# Interface swaps in a minibinder against a DeoR family regulator

The target was a DeoR family transcriptional regulator (fatty acid and phospholipid biosynthesis regulator), or possibly one domain of it.

Target sequence: MKKKSKAQRQKELIDMLKTDPFYTDEELSSLFDVSIQTIRLDRMSLNIPELRERVKSIAETQSSKVKTLGVKEITGEIIDLSVGRLGISMLEVTQDMIYSKTNTLKDTYIFSLADSLAMAIIDAPKVIMRVANVKSFKLIEQQDRLIAKAEVYRNIDKKHYVKVVINNKAQEQIFRGKFIFEELD

Starting binder sequence: RRRRIIIDRESSDPEELLQFLAEVLQEVIVFYRRKGKRVSMKIVRETIDEGGKSRFRLTITVTVI

This is the structural model for those sequences.
């Protein structure tokens, strides 16, 4: 059905990745009705890095906007950031992050993913978490990809109120947190 | 019906409090979620300035439904 010349396919591929840089090779293969290897060859020809490298590049740019903490203190990678408003981060869950006895992701990764993103979106240089109200909806029991979305929903005096929702690869909500951060001198 | 567990830790060392939180998260969430229970937590960090040195108390209230 979607028989396109190599040149036309590559032009559309560039445009699609400019609009949404997070397409996987598998998703692109399905959309263009070509093999995954064809997509990989297209990317090589166009000097478009693999997804992991594209995510890292975006994360470096986004994390430079963060006022509250250093890059090494952020869990996962921030892929979209509007300081004072909202942020999105991603965490690739690998086998080494999963406890062997329970076969569950270490919950510290989930909390840190939420807490560091919530802190990262605050428009102030020094804050401390005062209150976190969290709910756990689903365990992570295998390798997965987590997407955290944070939003500042209230600012009063020196307090910042942030909501974070985390979804797994299947887009199921696994966690929700509401944080209150207080500015320090 | 509803079960509440309140635990706290006081320390001047923020790393000790983070480790305490990590232990509570892991032990409580996994245990109850595996039993099909819903788990929510309220985590409060209070500043305690006694003796001229900054100390913190981390209070974790776990609610299991």
């Amino acid at each position: 059905m979607k028989k396109k010349s190599k040149a036309q396919r590559q032009k559309e591929l560039i445009d699609m990745l400019k609009t949404d840089p997070f397409y996987t090779d598998e998703e692109l293969s399905s959309l263009f009705d070509v093999s995954i290897q064809t997509i990989r060859l297209d990317r090589m020809s166009l000097n478009i890095p693999e997804l992991r490298e594209r995510v890292k590049s975006i994360a470096e740019t986004q994390s430079s906007k963060v006022k509250t903490l250093g890059v090494k203190e952020i869990t996962g990678e921030i892929i979209d950031l509007s300081v004072g408003r909202l942020g999105i981060s991603m965490l690739e869950v690998t086998q080494d992050m999963i406890y062997s006895k329970t076969n569950t992701l270490k919950d510290t990764y989930i909390f840190s993913l939420a807490d560091s993103l919530a802190m990262a979106i605050i428009d102030a240089p020094k804050v401390i978490m005062r209150v976190a109200n969290v709910k756990s909806f689903k365990l992570i029991e295998q390798q997965d990809r987590l997407i955290a979305k944070a939003e500042v929903y209230r600012n009063i005096d020196k307090k910042h109120y942030v909501k974070v929702v985390i979804n797994n690869k299947a887009q199921e909500q696994i966690f929700r947190g509401k944080f209150i951060f207080e500015e320090l001198d | 019906r509803r079960r509440r567990i309140i635990i706290d830790r006081e320390s001047s060392d923020p790393e000790e409090l983070l480790q305490f939180l990590a232990e509570v998260l892991q032990e409580v969430i996994v245990f109850y979620r595996r039993k099909g229970k819903r788990v929510s937590m309220k985590i409060v960090r209070e500043t305690i300035d006694e003796g001229g040195k900054s100390r913190f108390r981390l209070t974790i209230t776990v609610t299991v439904i």

All structures and binding effects described here were predicted by computation, and none was measured.

## Strand 2 and the helix face near target F111

The first mutant of the binder, M41->I/K42->R, left predicted affinity about the same. On strand 2, I41 kept methionine's backbone hydrogen bond and packing with target V134. R42 still lay against target V131 and N133 and added a hydrogen bond to the latter, without evident benefit. The starting sequence remained the working design.

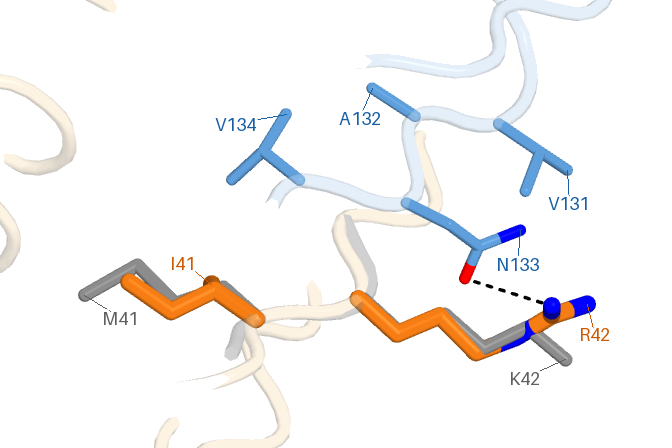
M41->I/K42->R beside target V131, N133 and V134, with old side chains gray, new ones orange and target residues blue. Here and below, any dashes link polar atoms that lie close in one sampled model; a bond that most other predictions lack is treated as absent in the text.

L25->R/I43->A gave a large predicted loss. Binder L25, on helix 1, and I43, on strand 2, had both rested against target F111. The mutant could not be placed reliably, but adding a charge and shortening a hydrophobic side chain plausibly spoiled the nonpolar cover of that ring.

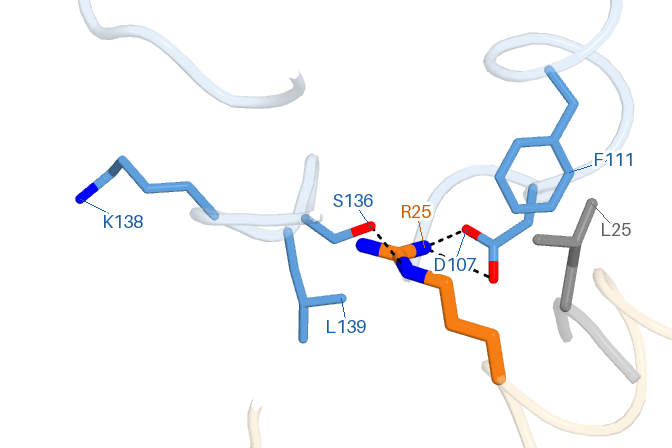
L25->R with target D107, F111 and L139.

R33->T/I43->W was strongly disfavored by the calculation, and its binding geometry was uncertain. Binder R33 had hydrogen-bonded to the backbone of target F137 and lain along target F137 and L139. Threonine probably lacked that reach, while tryptophan may have been too bulky beside target F111 and A132.

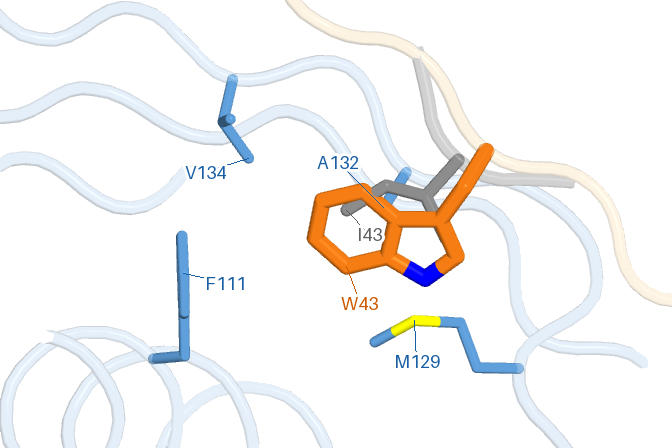
I43->W with target F111, M129, A132 and V134.

Predicted affinity decreased with L21->F/L25->E. Binder F21 kept leucine's contact with target F111, but E25 left the ring and sat against the similarly charged target D107. Binder I43 also lost target F111, and binder I29 lost target D107. Repulsion and poorer hydrophobic packing likely outweighed new contacts made by binder Q26 and R45.

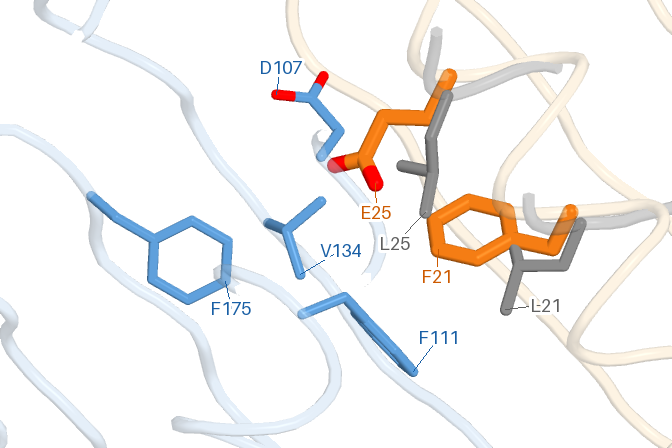
L21->F/L25->E near target D107 and F111.

## Polar helix contacts and the paired strand

Q26->N/M41->E underperformed badly in silico, yielding no dependable complex. Binder Q26 had touched target Y99 and hydrogen-bonded to target T104 and the backbone of target D107. The shorter asparagine may have fallen short of these partners, and glutamate put a charge where methionine had met the nonpolar target V134.

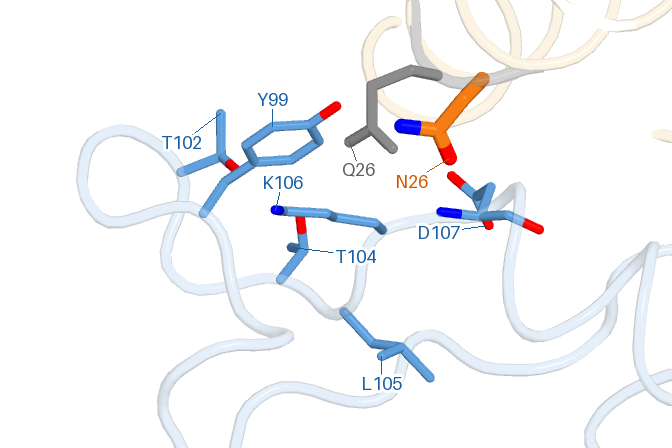
Q26->N, laid onto the earlier design's pose, near target Y99, T104 and D107.

R34->Q/R45->E was expected to reduce affinity. Binder R34 had formed a salt bridge with target E141, a hydrogen bond to the backbone of target T102 and a contact with target L139, while binder R45 had lain against target I128. Neutral glutamine cannot form a salt bridge, a possible cost, although the new contacts were unresolved.

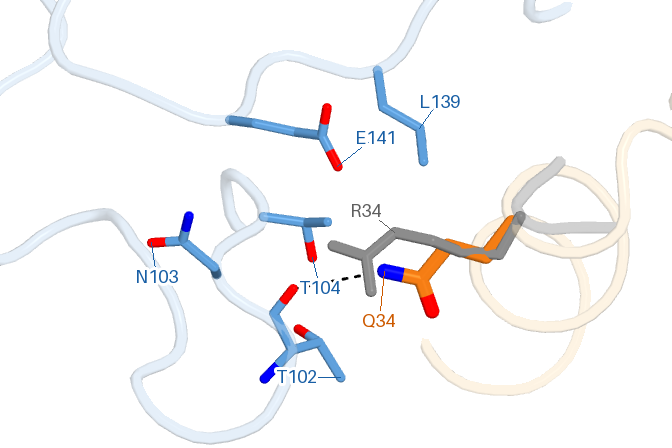
R34->Q with target T102, L139 and E141.

A large predicted loss followed I29->V/I43->F. The swaps shortened the binder side chain next to target D107 and enlarged the one next to target F111 and A132. Both stayed hydrophobic, which suggested a problem of shape, but no trustworthy structure was available to locate it.

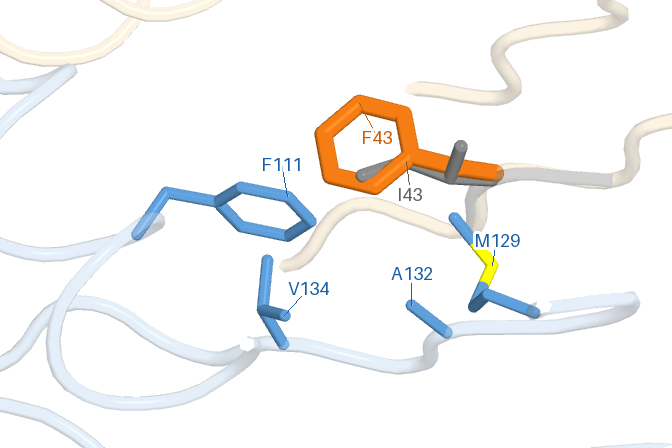
I43->F beside target F111, A132 and V134.

With R34->Q/R45->L, predicted affinity decreased sharply and the binder's placement was unclear. The charge facing target E141 was again removed, and offering target I128 a hydrophobic leucine did not rescue the mutant. As both arginines had again changed together, their contributions could not be separated.

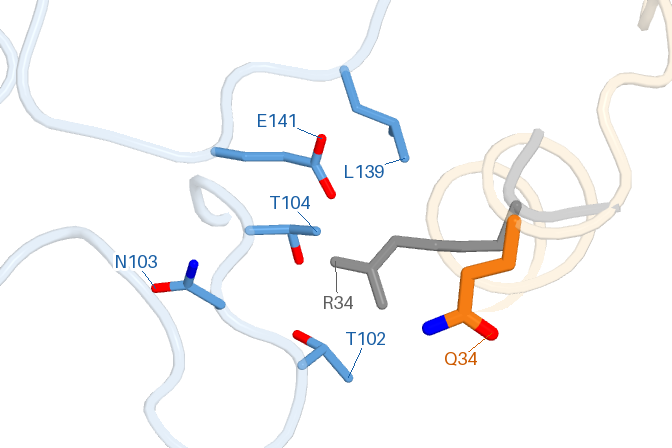
R34->Q, overlaid on the earlier design's pose, with target T102, L139 and E141.

The calculation strongly disfavored M41->D/K42->Q and settled on no bound arrangement. The original side chains had covered target V134, V131 and N133. Aspartate is short, charged and a poor strand former, so it may have disrupted both packing and backbone pairing with target V134, consistent with the earlier mutant carrying glutamate there.

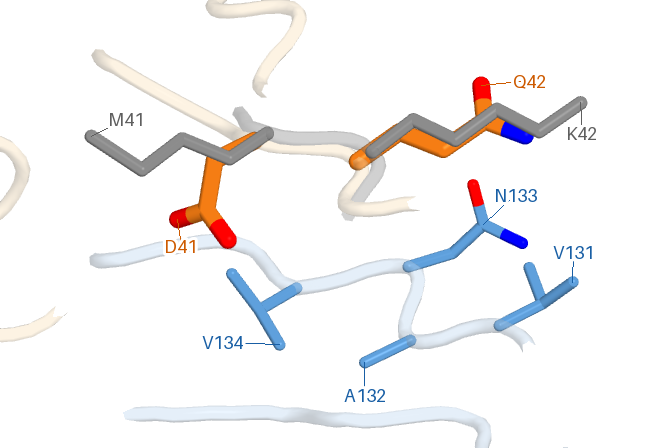
M41->D/K42->Q, laid onto the earlier design's pose, along target V131 to V134.

K42->L/I43->F produced a predicted loss. Binder L42 retained target N133 but lost target V131. Binder F43 preserved the packing and backbone hydrogen bond of isoleucine and also reached target V134. The contacts did not clearly explain the loss, but the ring's wider reach was not enough to make the pair favorable.

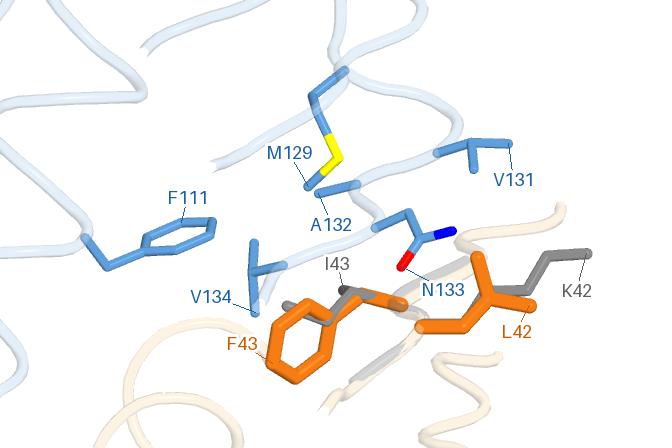
K42->L/I43->F with target F111 and V131 to V134.

## The surface around target D107 and the neighboring strands

I29->Y/V44->F was expected to reduce affinity greatly. Aromatic rings replaced the compact binder side chains that had met target D107 and V131, respectively. Crowding was a plausible cause, though the modelled complex was too uncertain to show it.

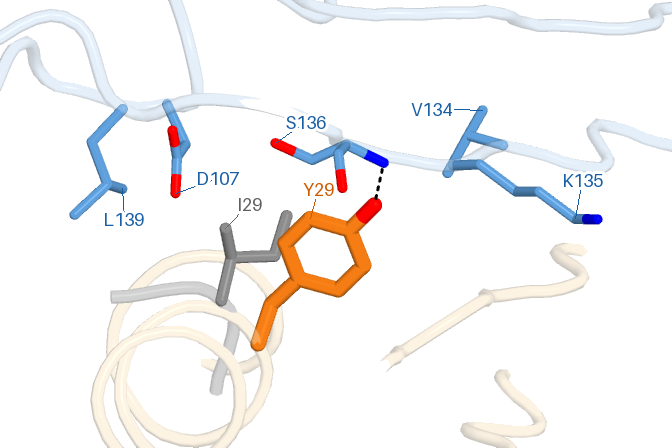
I29->Y near target D107, V134 and L139.

L25->Y/F56->V underperformed the working design in silico. Binder Y25 touched target D107 as well as F111, while binder I29 lost its contact with that aspartate. On strand 3, V56 no longer reached target I128 as phenylalanine had. Either the lost hydrophobic contact or the extra bulk on the helix could have been responsible.

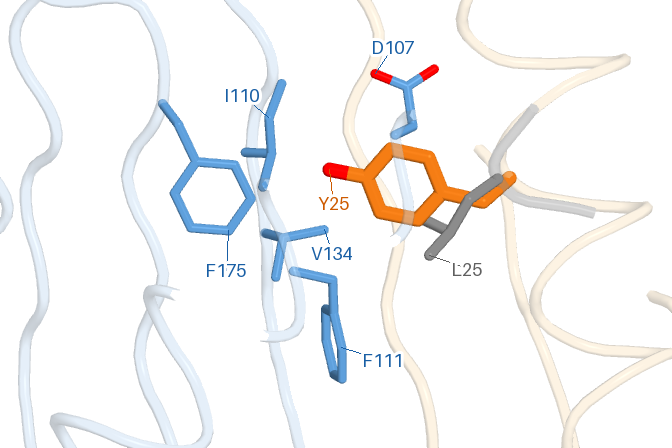
L25->Y with target D107, I110 and F111.

Predicted affinity decreased for L25->F/I43->V, which had no well-defined binding mode. One binder side chain facing target F111 grew and the other shrank, so the result suggested that hydrophobic volume could not simply be traded between the two positions.

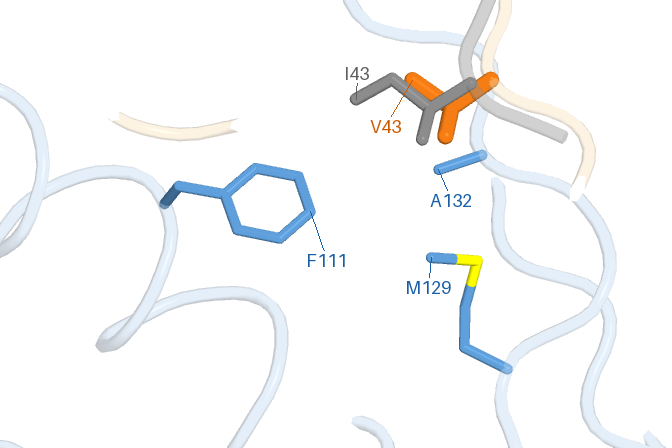
I43->V with target F111, M129 and A132.

I29->G/K42->L gave a predicted gain. Glycine gave up isoleucine's contact with target D107, and binder R33 now formed a salt bridge with that aspartate and touched target K138. Binder L42 kept target N133 but not V131, and binder R45 gained a hydrogen bond to the backbone of target M129. In exchange, binder Q26 lost its hydrogen bonds to target T104 and D107, and binder R34 lost contact with target L139.

Glycine usually destabilizes a helix, but removing a nonpolar side chain from beside the carboxylate may have let the arginine reach it. Neither swap was tested alone, and both were carried forward in the new working design.

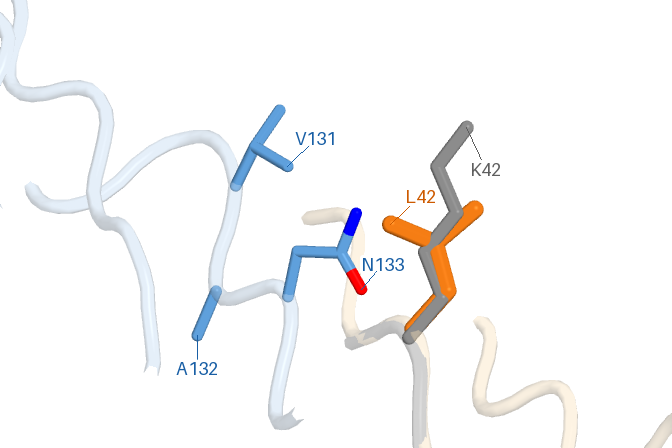
K42->L beside target V131, A132 and N133.

On this background, M41->I/R45->L was heavily disfavored by the calculation and could not be positioned with confidence. Binder M41 had been contacting target V134 and F137, while binder R45 lay against target I128 and hydrogen-bonded with target M129 and R130. Isoleucine had been tolerated earlier, which cast suspicion on losing the arginine, although the background and partner swap differed.

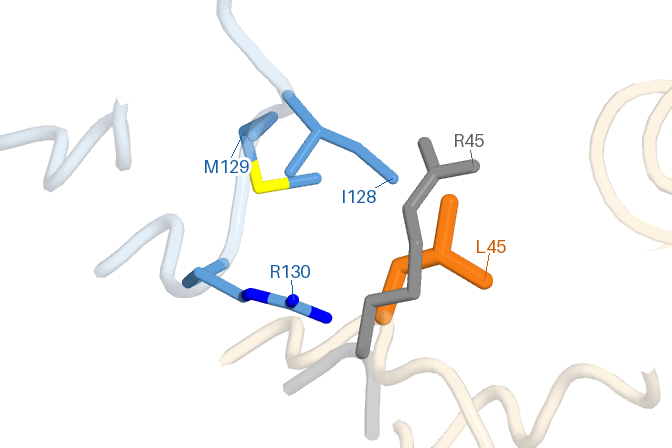
R45->L, overlaid on the earlier design's pose, with target I128, M129 and R130.

## The target loops and the interface rim

V30->E/R38->F outperformed the working design in silico. Binder V30 had only grazed target D107 and L139, whereas E30 hydrogen-bonded to target T104 and rested against target L139, despite the nearby negative charge of target D107. In the binder loop, R38 had lacked a stable partner, and F38 settled against target F137.

Binder L25 shifted from target F111 to D107, binder R34 and S40 picked up target L139 and K135, respectively, and binder R33 lost target K138. The new hydrogen bond, the aromatic packing or both probably accounted for the gain. This mutant became the working design.

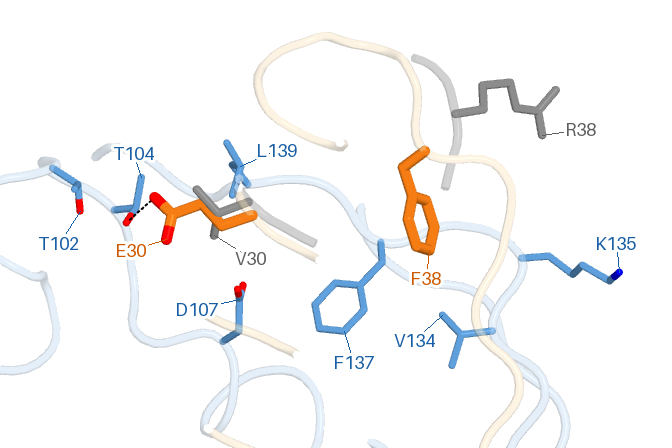
V30->E/R38->F with target T104, D107, F137 and L139.

Q26->K/E30->K brought a large predicted loss. Binder Q26 had packed against and hydrogen-bonded to target Y99, which K26 hardly reached. K30 kept none of glutamate's contacts, and binder L25 and R33 both lost target F137, although L25 regained target F111. Lysine cannot accept hydrogen bonds, and losing these specific polar contacts apparently mattered more than relieving the repulsion near target D107.

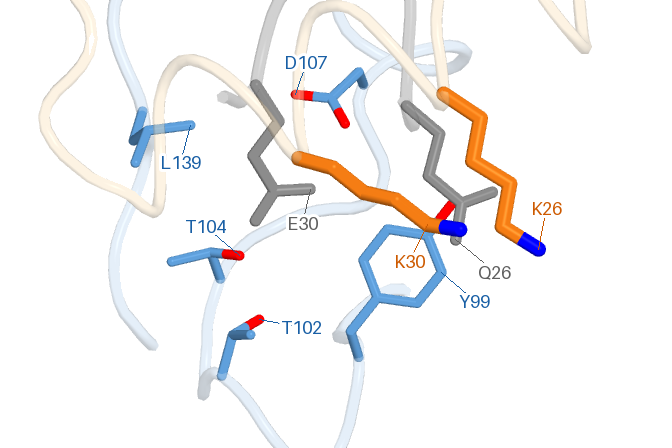
Q26->K/E30->K with target Y99, T104, D107 and L139.

A22->S/E46->V was expected to reduce affinity substantially and gave no reliable complex. Binder A22 and E46 had made only glancing contact with target T108 and R130, respectively, so the contacts did not explain a loss of this size.

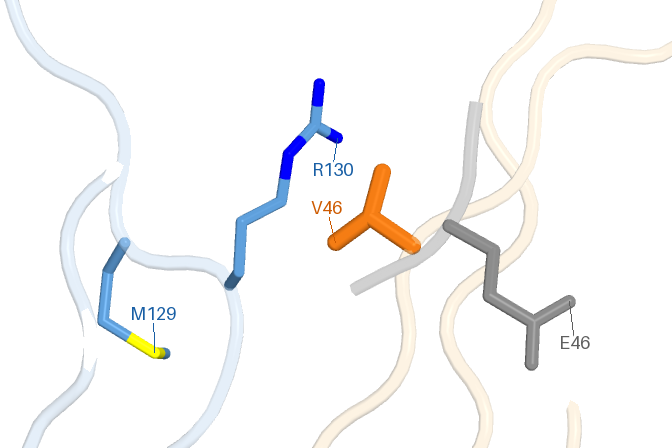
E46->V, laid onto the earlier design's pose, beside target M129 and R130.

## The whole interface

The best design overall carried I29->G/V30->E/R38->F/K42->L. It far outperformed the starting binder in silico, and its interface was predicted with confidence.

Final binder sequence: RRRRIIIDRESSDPEELLQFLAEVLQEVGEFYRRKGKFVSMLIVRETIDEGGKSRFRLTITVTVI

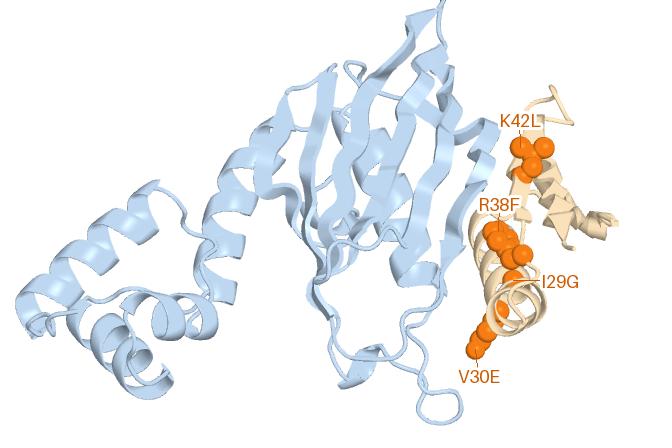
The final complex, with the target pale blue, the binder pale orange and side chains that differ from the start as orange spheres.

The predictions favored a binder strand paired through the backbone at positions 41, 43 and 45 with target V134, A132 and R130. Hydrophobic side chains accompanied this pairing: binder L21 and I43 on target F111, binder L25, F38 and M41 on target F137, and binder F56 on target I128. Every mutant replacing binder L25, I43 or R45 was disfavored, although each also carried a second swap. Binder position 42 was more permissive, accommodating lysine, arginine or leucine.

On the helix, the calculations favored minimal bulk at binder position 29, arginines at 33 and 34 to pair with target D107 and E141, and glutamine at 26 and glutamate at 30 to hydrogen-bond with target Y99 and T104. They argued against charged or aromatic residues at binder position 25, acidic residues at 41, larger or smaller replacements for isoleucine at 43, and a pair of lysines at 26 and 30.